Interviewer: The target is a MoaD/ThiS family protein from Candidatus Lokiarchaeota: MKEMNSITIELRIFANLRDILGFKITKLDITKGSTIRDLLFYIRDNFSAGADFIQNVLDSTGEKMLPYVKILINGRILMGSNLLKTEINEENSVIAIFPPVGGG

The starting nanobody, numbered sequentially along its chain, is: QVQLVESGGGLVQPGGSLRLSCAASGFTFIPDVMNWYRQVPGQGLEWVTSISIDGTTRYADSVKGRFTVSRDNPKSTVSLQMNSLKPEDTGVYYCMAVVLGDYATLHWGQGTQVTVSS

Predicted structure:
């Protein structure tokens, strides 16, 4: 389903998050300008294991990522205190999410 | 070929009820989640409700207590009972199925119009 203000992104899930969610890769249509937090909540709402996923990525308040969780946009690691507010604006962006385990 | 077809939309007065249906065909595996989304013209899609393969339901705050989602896996259908309808509920309602695998896929229906107006 594609709307006027939407973009298609590719979401890649790594390590034990794959076991939690039951997939490795998907393509999602999201609103252009959606933040990383918006994307994480999209996953929470649209997958049966979304609640388990969010507990492995965000703290209990939903305001901060858990330590050592890594998120990359097009291969570049997001950094800084405002990481969750980073907007996704480019069609065909690749978003990768790594959990805090797995030596990396 | 996978298809999702929504039905049951229409024009209803505020406070009225409608029951939407989504018929699924062509799926090899039972979808992990069946969702309802809605679209107001000129705005993005809004998630309304979901029902997981195990029967767990979730609702957007704007519809809690008024909408009830259900699924019948043997019949490959999902239904949305909408009560106490408001003008703000007006929109095109889409069902969407999530099928898991190494590559998860999302499948959308064509939509059914719901109009709540005096």
């Amino acid at each position: 389903m594609k709307e006027m203000n939407s973009i298609t992104i590719e979401l890649r899930i790594f390590a034990n998050l794959r076991d939690i969610l039951g997939f490795k890769i998907t393509k999602l249509d999201i609103t252009k300008g959606s933040t990383i937090r918006d994307l994480l909540f999209y996953i929470r709402d649209n997958f049966s294991a979304g609640a388990d996923f969010i507990q492995n990525v965000l703290d209990s308040t939903g305001e901060k990522m858990l330590p050592y969780v890594k998120i990359l946009i097009n291969g570049r690691i997001l950094m800084g205190s405002n990481l969750l507010k980073t907007e996704i604006n480019e069609e065909n962006s690749v978003i990768a999410i790594f959990p805090p385990v797995g030596g990396g | 070929q996978v298809q999702l077809v929504e039905s049951g939309g229409g024009l209803v007065q505020p406070g009225g009820s409608l029951r939407l249906s989504c018929a699924a065909s062509g799926f090899t595996f039972i979808p992990d989640v069946m969702n309802w989304y809605r679209q107001v013209p000129g705005q993005g899609l809004e998630w309304v409700t979901s029902i997981s393969i195990d029967g767990t339901t979730r609702y957007a705050d704007s519809v809690k207590g008024r909408f009830t989602v259900s699924r019948d896996n043997p019949k490959s259908t999902v239904s949305l009972q909408m009560n106490s309808l408001k003008p703000e509920d007006t929109g095109v309602y889409y069902c969407m199925a999530v099928v898991l695998g190494d590559y998860a896929t999302l499948h959308w229906g064509q939509g059914t119009q719901v109009t709540v107006s005096s």

Designer: Every structure and binding outcome here is a computed prediction, not a measurement.

Interviewer: The first change is Asp102Ser, in the binder's CDR3. Asp102 packs against the target's Lys24 and forms a salt bridge with it, while its backbone hydrogen-bonds to the backbone of Lys24 and Ile25. What happens with serine?

Designer: This design is expected to be a weaker binder than the starting one, which remains the working design. It has no reliably modelled pose. Serine could make the same backbone bonds, so the likely loss is the negative charge facing Lys24.

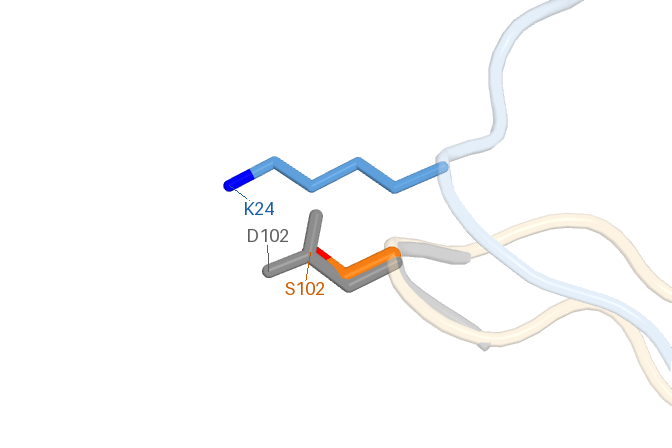
Asp102Ser beside the target's Lys24, with the old side chain in gray, the new one in orange and target residues in blue. The close-ups each come from a single predicted structure, whose polar contacts are dashed; the discussion ignores those that don't recur across predictions.

Interviewer: And Asp102Lys, which turns that salt-bridging acid into a base?

Designer: It is predicted to bind more weakly too, so Asp102 stays. The placement is again uncertain. Lysine might repel the target's Lys24, but since neutral serine also falls short, the missing acid is the simpler explanation.

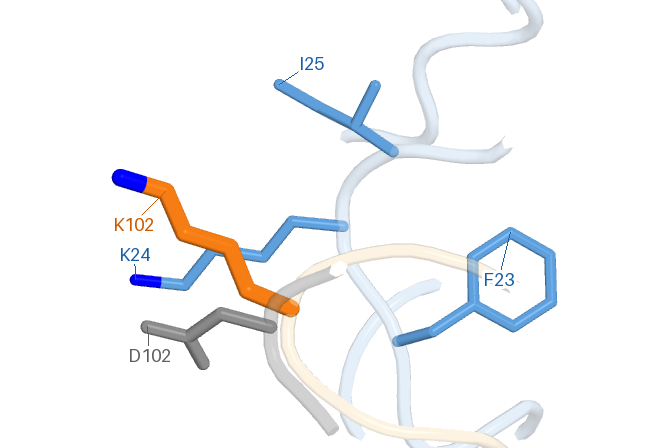
Asp102Lys laid onto the earlier pose, with the target's Phe23, Lys24 and Ile25.

Interviewer: Leu100, also in CDR3, rests against the target's Phe47. What does Leu100Gly do?

Designer: The change is predicted to be very harmful and is dropped. No dependable pose emerges. Glycine has no side chain to cover the aromatic ring, and it may also loosen the binder's loop.

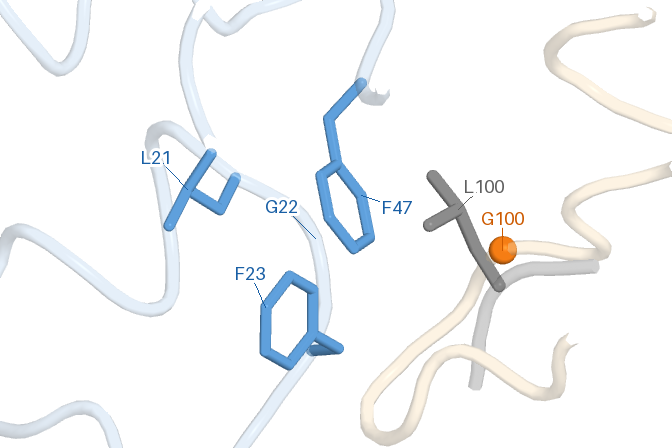
Leu100Gly laid onto the earlier pose, with the target's Leu21, Gly22, Phe23 and Phe47.

Interviewer: What about Leu100Glu, putting an acid at that contact with Phe47?

Designer: That is predicted to be harmless, with no real gain, so the working design keeps leucine. Glu100 still packs on Phe47, probably through its carbon stem, and hydrogen-bonds to the backbone and side chain of the target's Ser48. The binder's Leu106 also reaches Phe47, but its Asp32 loses its hydrogen bonds to Ser48. The gains and losses may simply cancel.

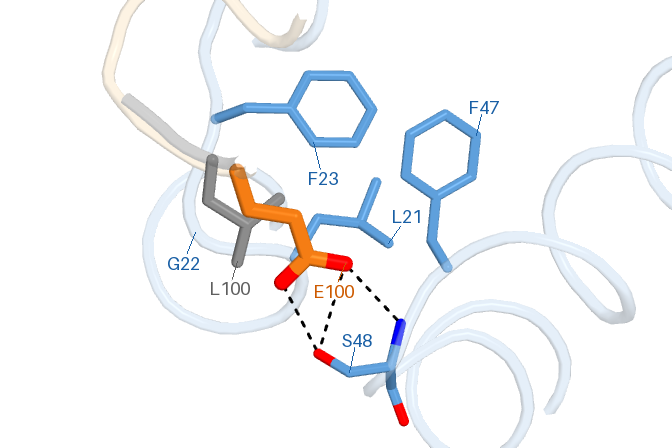
Leu100Glu with the target's Leu21, Gly22, Phe23, Phe47 and Ser48.

Interviewer: In CDR1, Asn35 hydrogen-bonds to Asn46, on a helix of the target. How does Asn35Asp fare?

Designer: A much weaker binder is expected, and the change is set aside. The model cannot settle on a pose. Aspartate has nearly the same shape as asparagine, but it gives up a hydrogen-bond donor and brings negative charge near the target's Asp45. Either could matter.

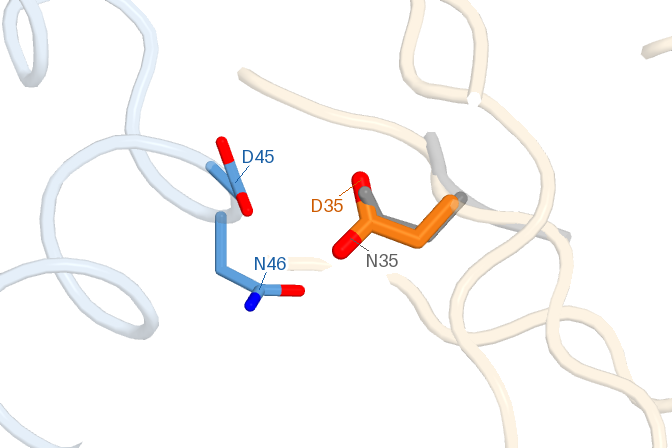
Asn35Asp laid onto the earlier pose, with the target's Asp45 and Asn46.

Interviewer: Gly101, in CDR3, only grazes the target's Gly22, Phe23 and Lys24. What comes of Gly101Trp?

Designer: It is predicted to bind about as tightly as the working design, which stays as it is. However, the nanobody adopts a different pose, with Trp101 just brushing the target's Phe14. The result therefore does not show that tryptophan fits the original arrangement.

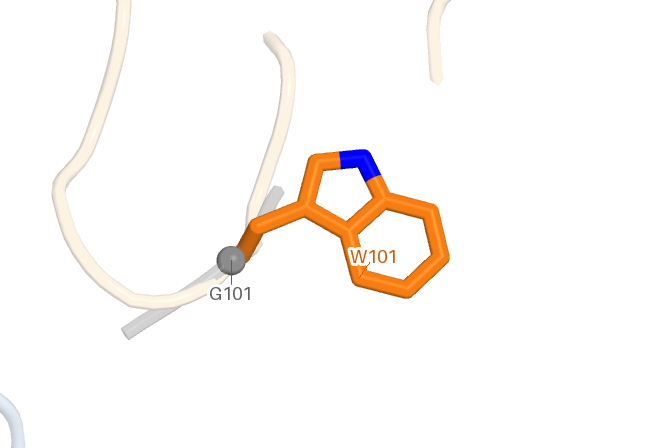
Gly101Trp, with the old binder laid onto the new pose and no target residue close enough to draw.

Interviewer: Val98 is another CDR3 residue lying against the target's Phe47. What about Val98Glu?

Designer: That change is predicted to be harmful, so valine is kept. There is no trustworthy pose to inspect. Glutamate is tolerated at binder position 100, where its tip finds Ser48, but here it may bury a charge without a suitable partner.

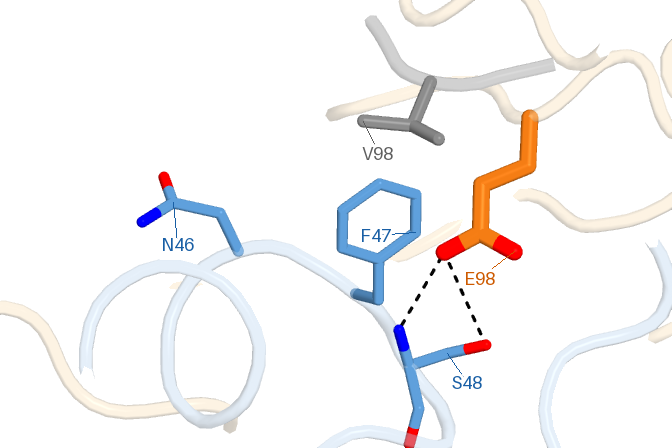
Val98Glu with the target's Asn46, Phe47 and Ser48.

Interviewer: Back at the binder's Leu100 and its contact with Phe47, what does Leu100Ala do?

Designer: This design is predicted to bind far more weakly, and leucine stays. Its pose is unresolved. Alanine is nonpolar and less flexible than glycine, yet it suffers as well, which suggests the side chain must be long enough to reach Phe47.

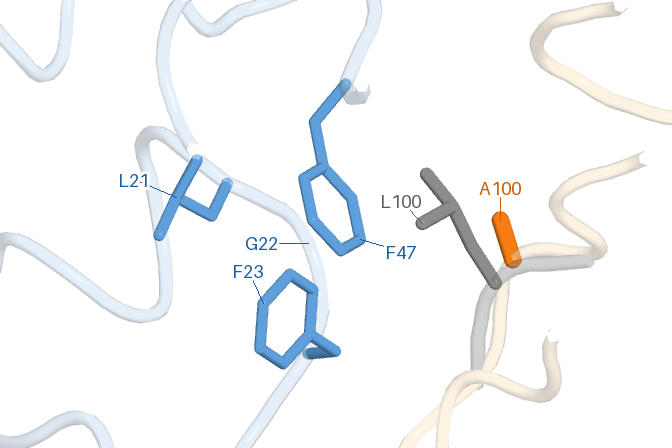
Leu100Ala with the target's Leu21, Gly22, Phe23 and Phe47.

Interviewer: Asn35His returns to the CDR1 residue that hydrogen-bonds to the target's Asn46. What is the outcome?

Designer: This is expected to be a much stronger binder, and it becomes the working design. His35 hydrogen-bonds to the backbone of Asn46 and also packs against that residue. Histidine can donate a hydrogen bond, as asparagine can and charged aspartate cannot, and its ring probably fills the space better.

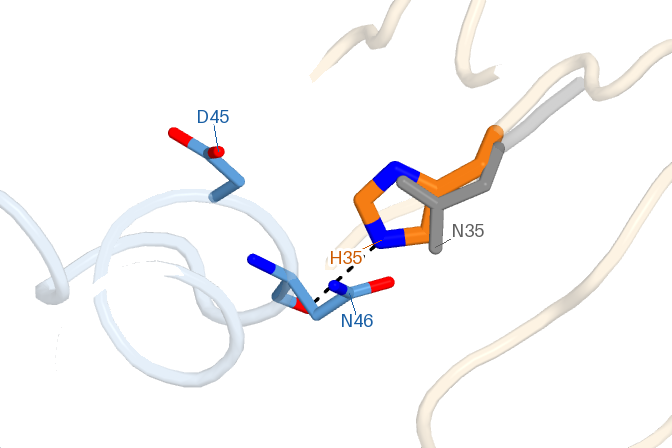
Asn35His with the target's Asp45 and Asn46.

Interviewer: With His35 in place, the nearby Val33 in CDR1 leans on the target's Phe47. What happens with Val33Ala?

Designer: The change is predicted to be helpful, so the working design now carries both Ala33 and His35. Ala33 still touches Phe47, and its backbone gains a hydrogen bond to the target's Ser48. In CDR2, Ser52 now packs on Ser48 and the backbone of Ile53 hydrogen-bonds to it. The smaller side chain seems to let both loops settle closer.

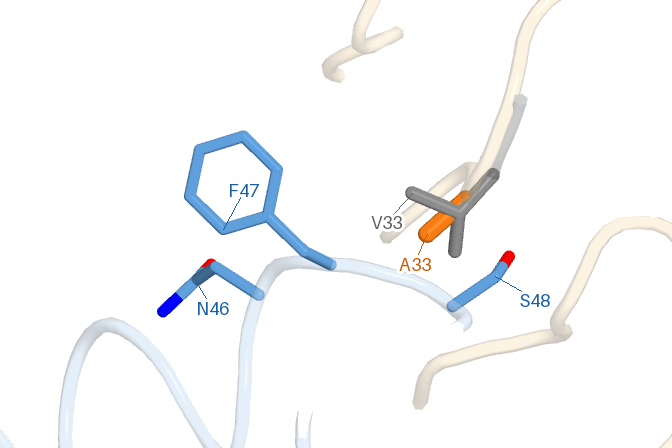
Val33Ala with the target's Asn46, Phe47 and Ser48.

Interviewer: Leu106, in CDR3, packs against Leu28 on a strand of the target. How does Leu106Phe do?

Designer: Much weaker binding is predicted, and the change is not kept. Phe106 lies against a different patch, the target's Lys70, Leu72 and Ile77, and the framework residue Tyr37 loses its hydrogen bond to the target's Asn46. The rigid ring may be too bulky for the site beside Leu28, favoring a poorer arrangement.

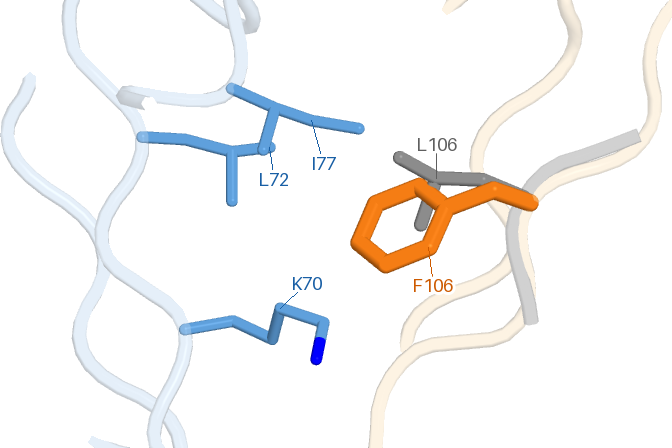
Leu106Phe, with the old binder laid onto the new pose and the target's Lys70, Leu72 and Ile77 drawn.

Interviewer: Asp54, in CDR2, has no consistent contact with the target. What about reversing its charge with Asp54Lys?

Designer: It is predicted to be harmless but no improvement, so Asp54 remains. Lys54 finds no lasting partner either. The position probably lies too far from the target for its charge to matter much.

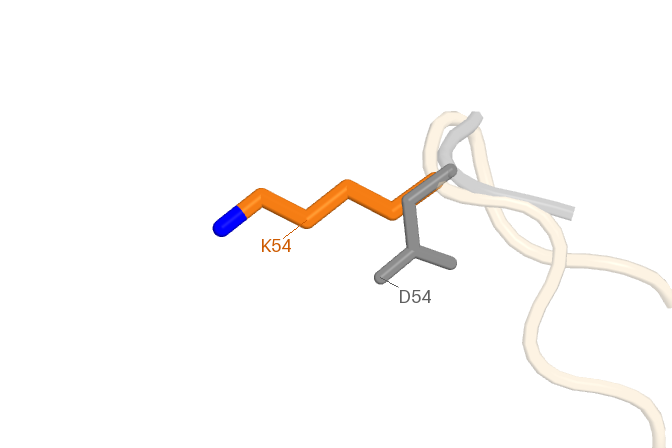
Asp54Lys, with no target residue close enough to draw.

Interviewer: Asp32, in CDR1, packs on the target's Ser48 and hydrogen-bonds to its backbone and side chain. What does Asp32Thr do?

Designer: The design is expected to be a far weaker binder, so aspartate stays. No convincing pose is found. Threonine's lone hydroxyl probably cannot stand in for a carboxylate that accepts bonds from both parts of Ser48. The earlier Leu100Glu design gets by without these Asp32 bonds, perhaps because its own carboxylate takes over.

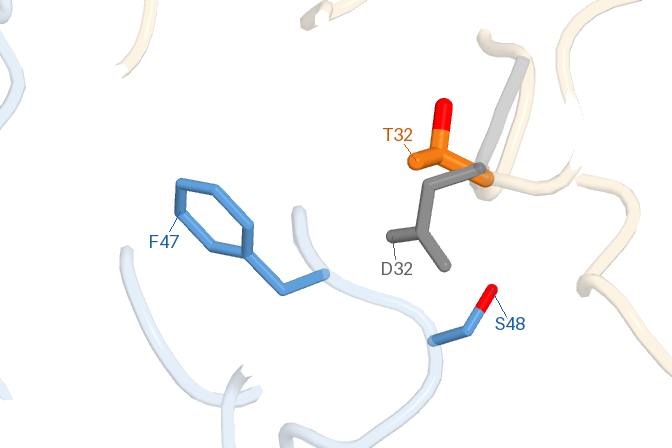
Asp32Thr laid onto the earlier pose, with the target's Phe47 and Ser48.

Interviewer: In the working design, Leu100 still covers the target's Phe47. What about Leu100Thr?

Designer: It is predicted to be very harmful and is discarded. Thr100 no longer packs on Phe47 and only skims the target's Leu21, Gly22 and Phe23. The binder's Gly101 gains a backbone hydrogen bond with Gly22, apparently too little to compensate. Reach looks like the common thread, since leucine and glutamate extend to Phe47, while glycine, alanine and threonine are shorter.

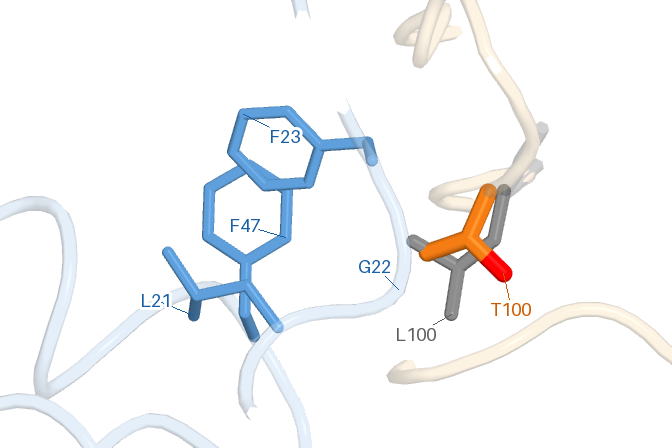
Leu100Thr with the target's Leu21, Gly22, Phe23 and Phe47.

Interviewer: Ala104, in CDR3, packs on the target's Phe23, and its backbone hydrogen-bonds to Thr26 and to the backbone of Ile25. How does Ala104Pro fare?

Designer: Binding is predicted to be far weaker, so alanine is retained. The pose is uncertain. Proline lacks a backbone amide hydrogen and restricts the chain's shape, which could disrupt pairing with the target's strand. Its ring may also crowd a tight space.

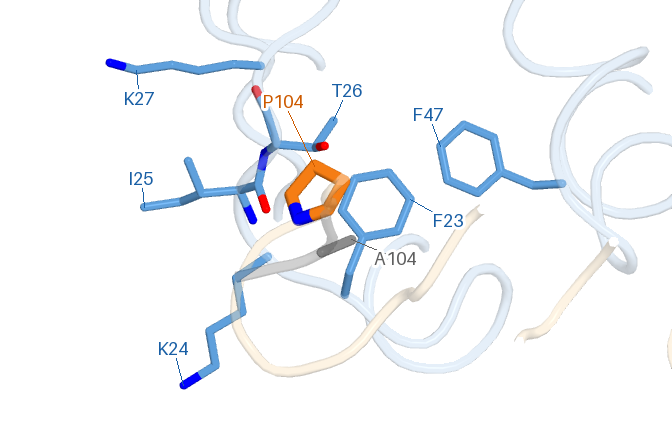
Ala104Pro laid onto the earlier pose, with the target's Phe23 through Lys27 and Phe47.

Interviewer: And Ala104Arg, at that same spot against Phe23 and the strand?

Designer: This too is expected to be a much weaker binder, with no credible pose, and is not kept. Arginine retains the amide hydrogen, so its bulk or charge is the likelier problem. Together with proline, it suggests that this site has room for only a small side chain on an ordinary backbone.

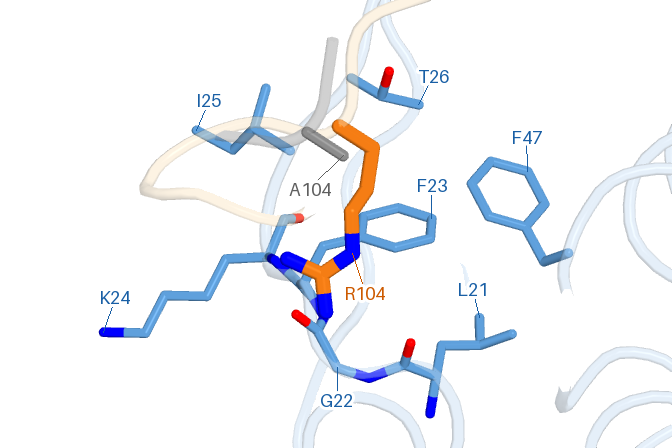
Ala104Arg laid onto the earlier pose, with the target's Leu21 through Thr26 and Phe47.

Interviewer: Which design is best overall?

Designer: The one carrying Val33Ala and Asn35His. It is predicted to bind far more tightly than the starting nanobody, with a confidently modelled interface. Its sequence is: QVQLVESGGGLVQPGGSLRLSCAASGFTFIPDAMHWYRQVPGQGLEWVTSISIDGTTRYADSVKGRFTVSRDNPKSTVSLQMNSLKPEDTGVYYCMAVVLGDYATLHWGQGTQVTVSS

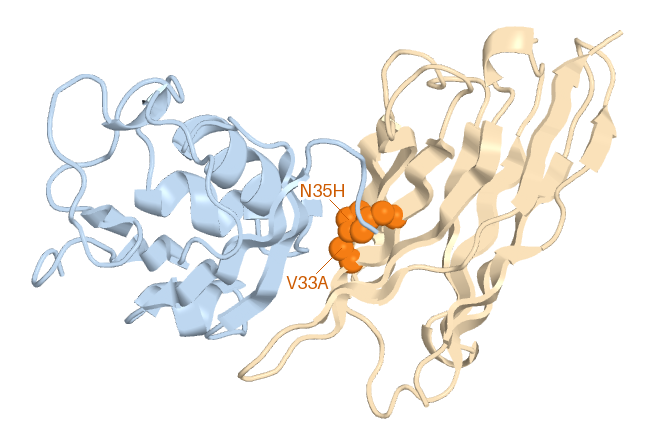
The whole final complex, with the target in pale blue, the binder in pale orange and the side chains that differ from the start as orange spheres.

Interviewer: What does this target want from a binder?

Designer: The predictions favor a close fit around the target's Asn46, Phe47 and Ser48. On the binder, that means a hydrogen-bond donor that also packs, like His35, a small residue like Ala33, and a carboxylate facing Ser48, like Asp32. Phe47 is best served by nonpolar Val98 and a side chain with leucine's reach at position 100.

They also favor pairing CDR3 with the target's stretch from Lys24 to Leu28, with acidic Asp102 facing Lys24, small Ala104 bonding to the strand and Leu106 against Leu28. Other modelled contacts are untested, including the binder's Arg58 with the target's Asp45, and its Leu45, Tyr94 and Trp108 with the target's Met1.

In the binder, the predictions argue against acids at 35 or 98, short side chains at 100, replacing the acids at 32 and 102, proline or arginine at 104, and phenylalanine at 106.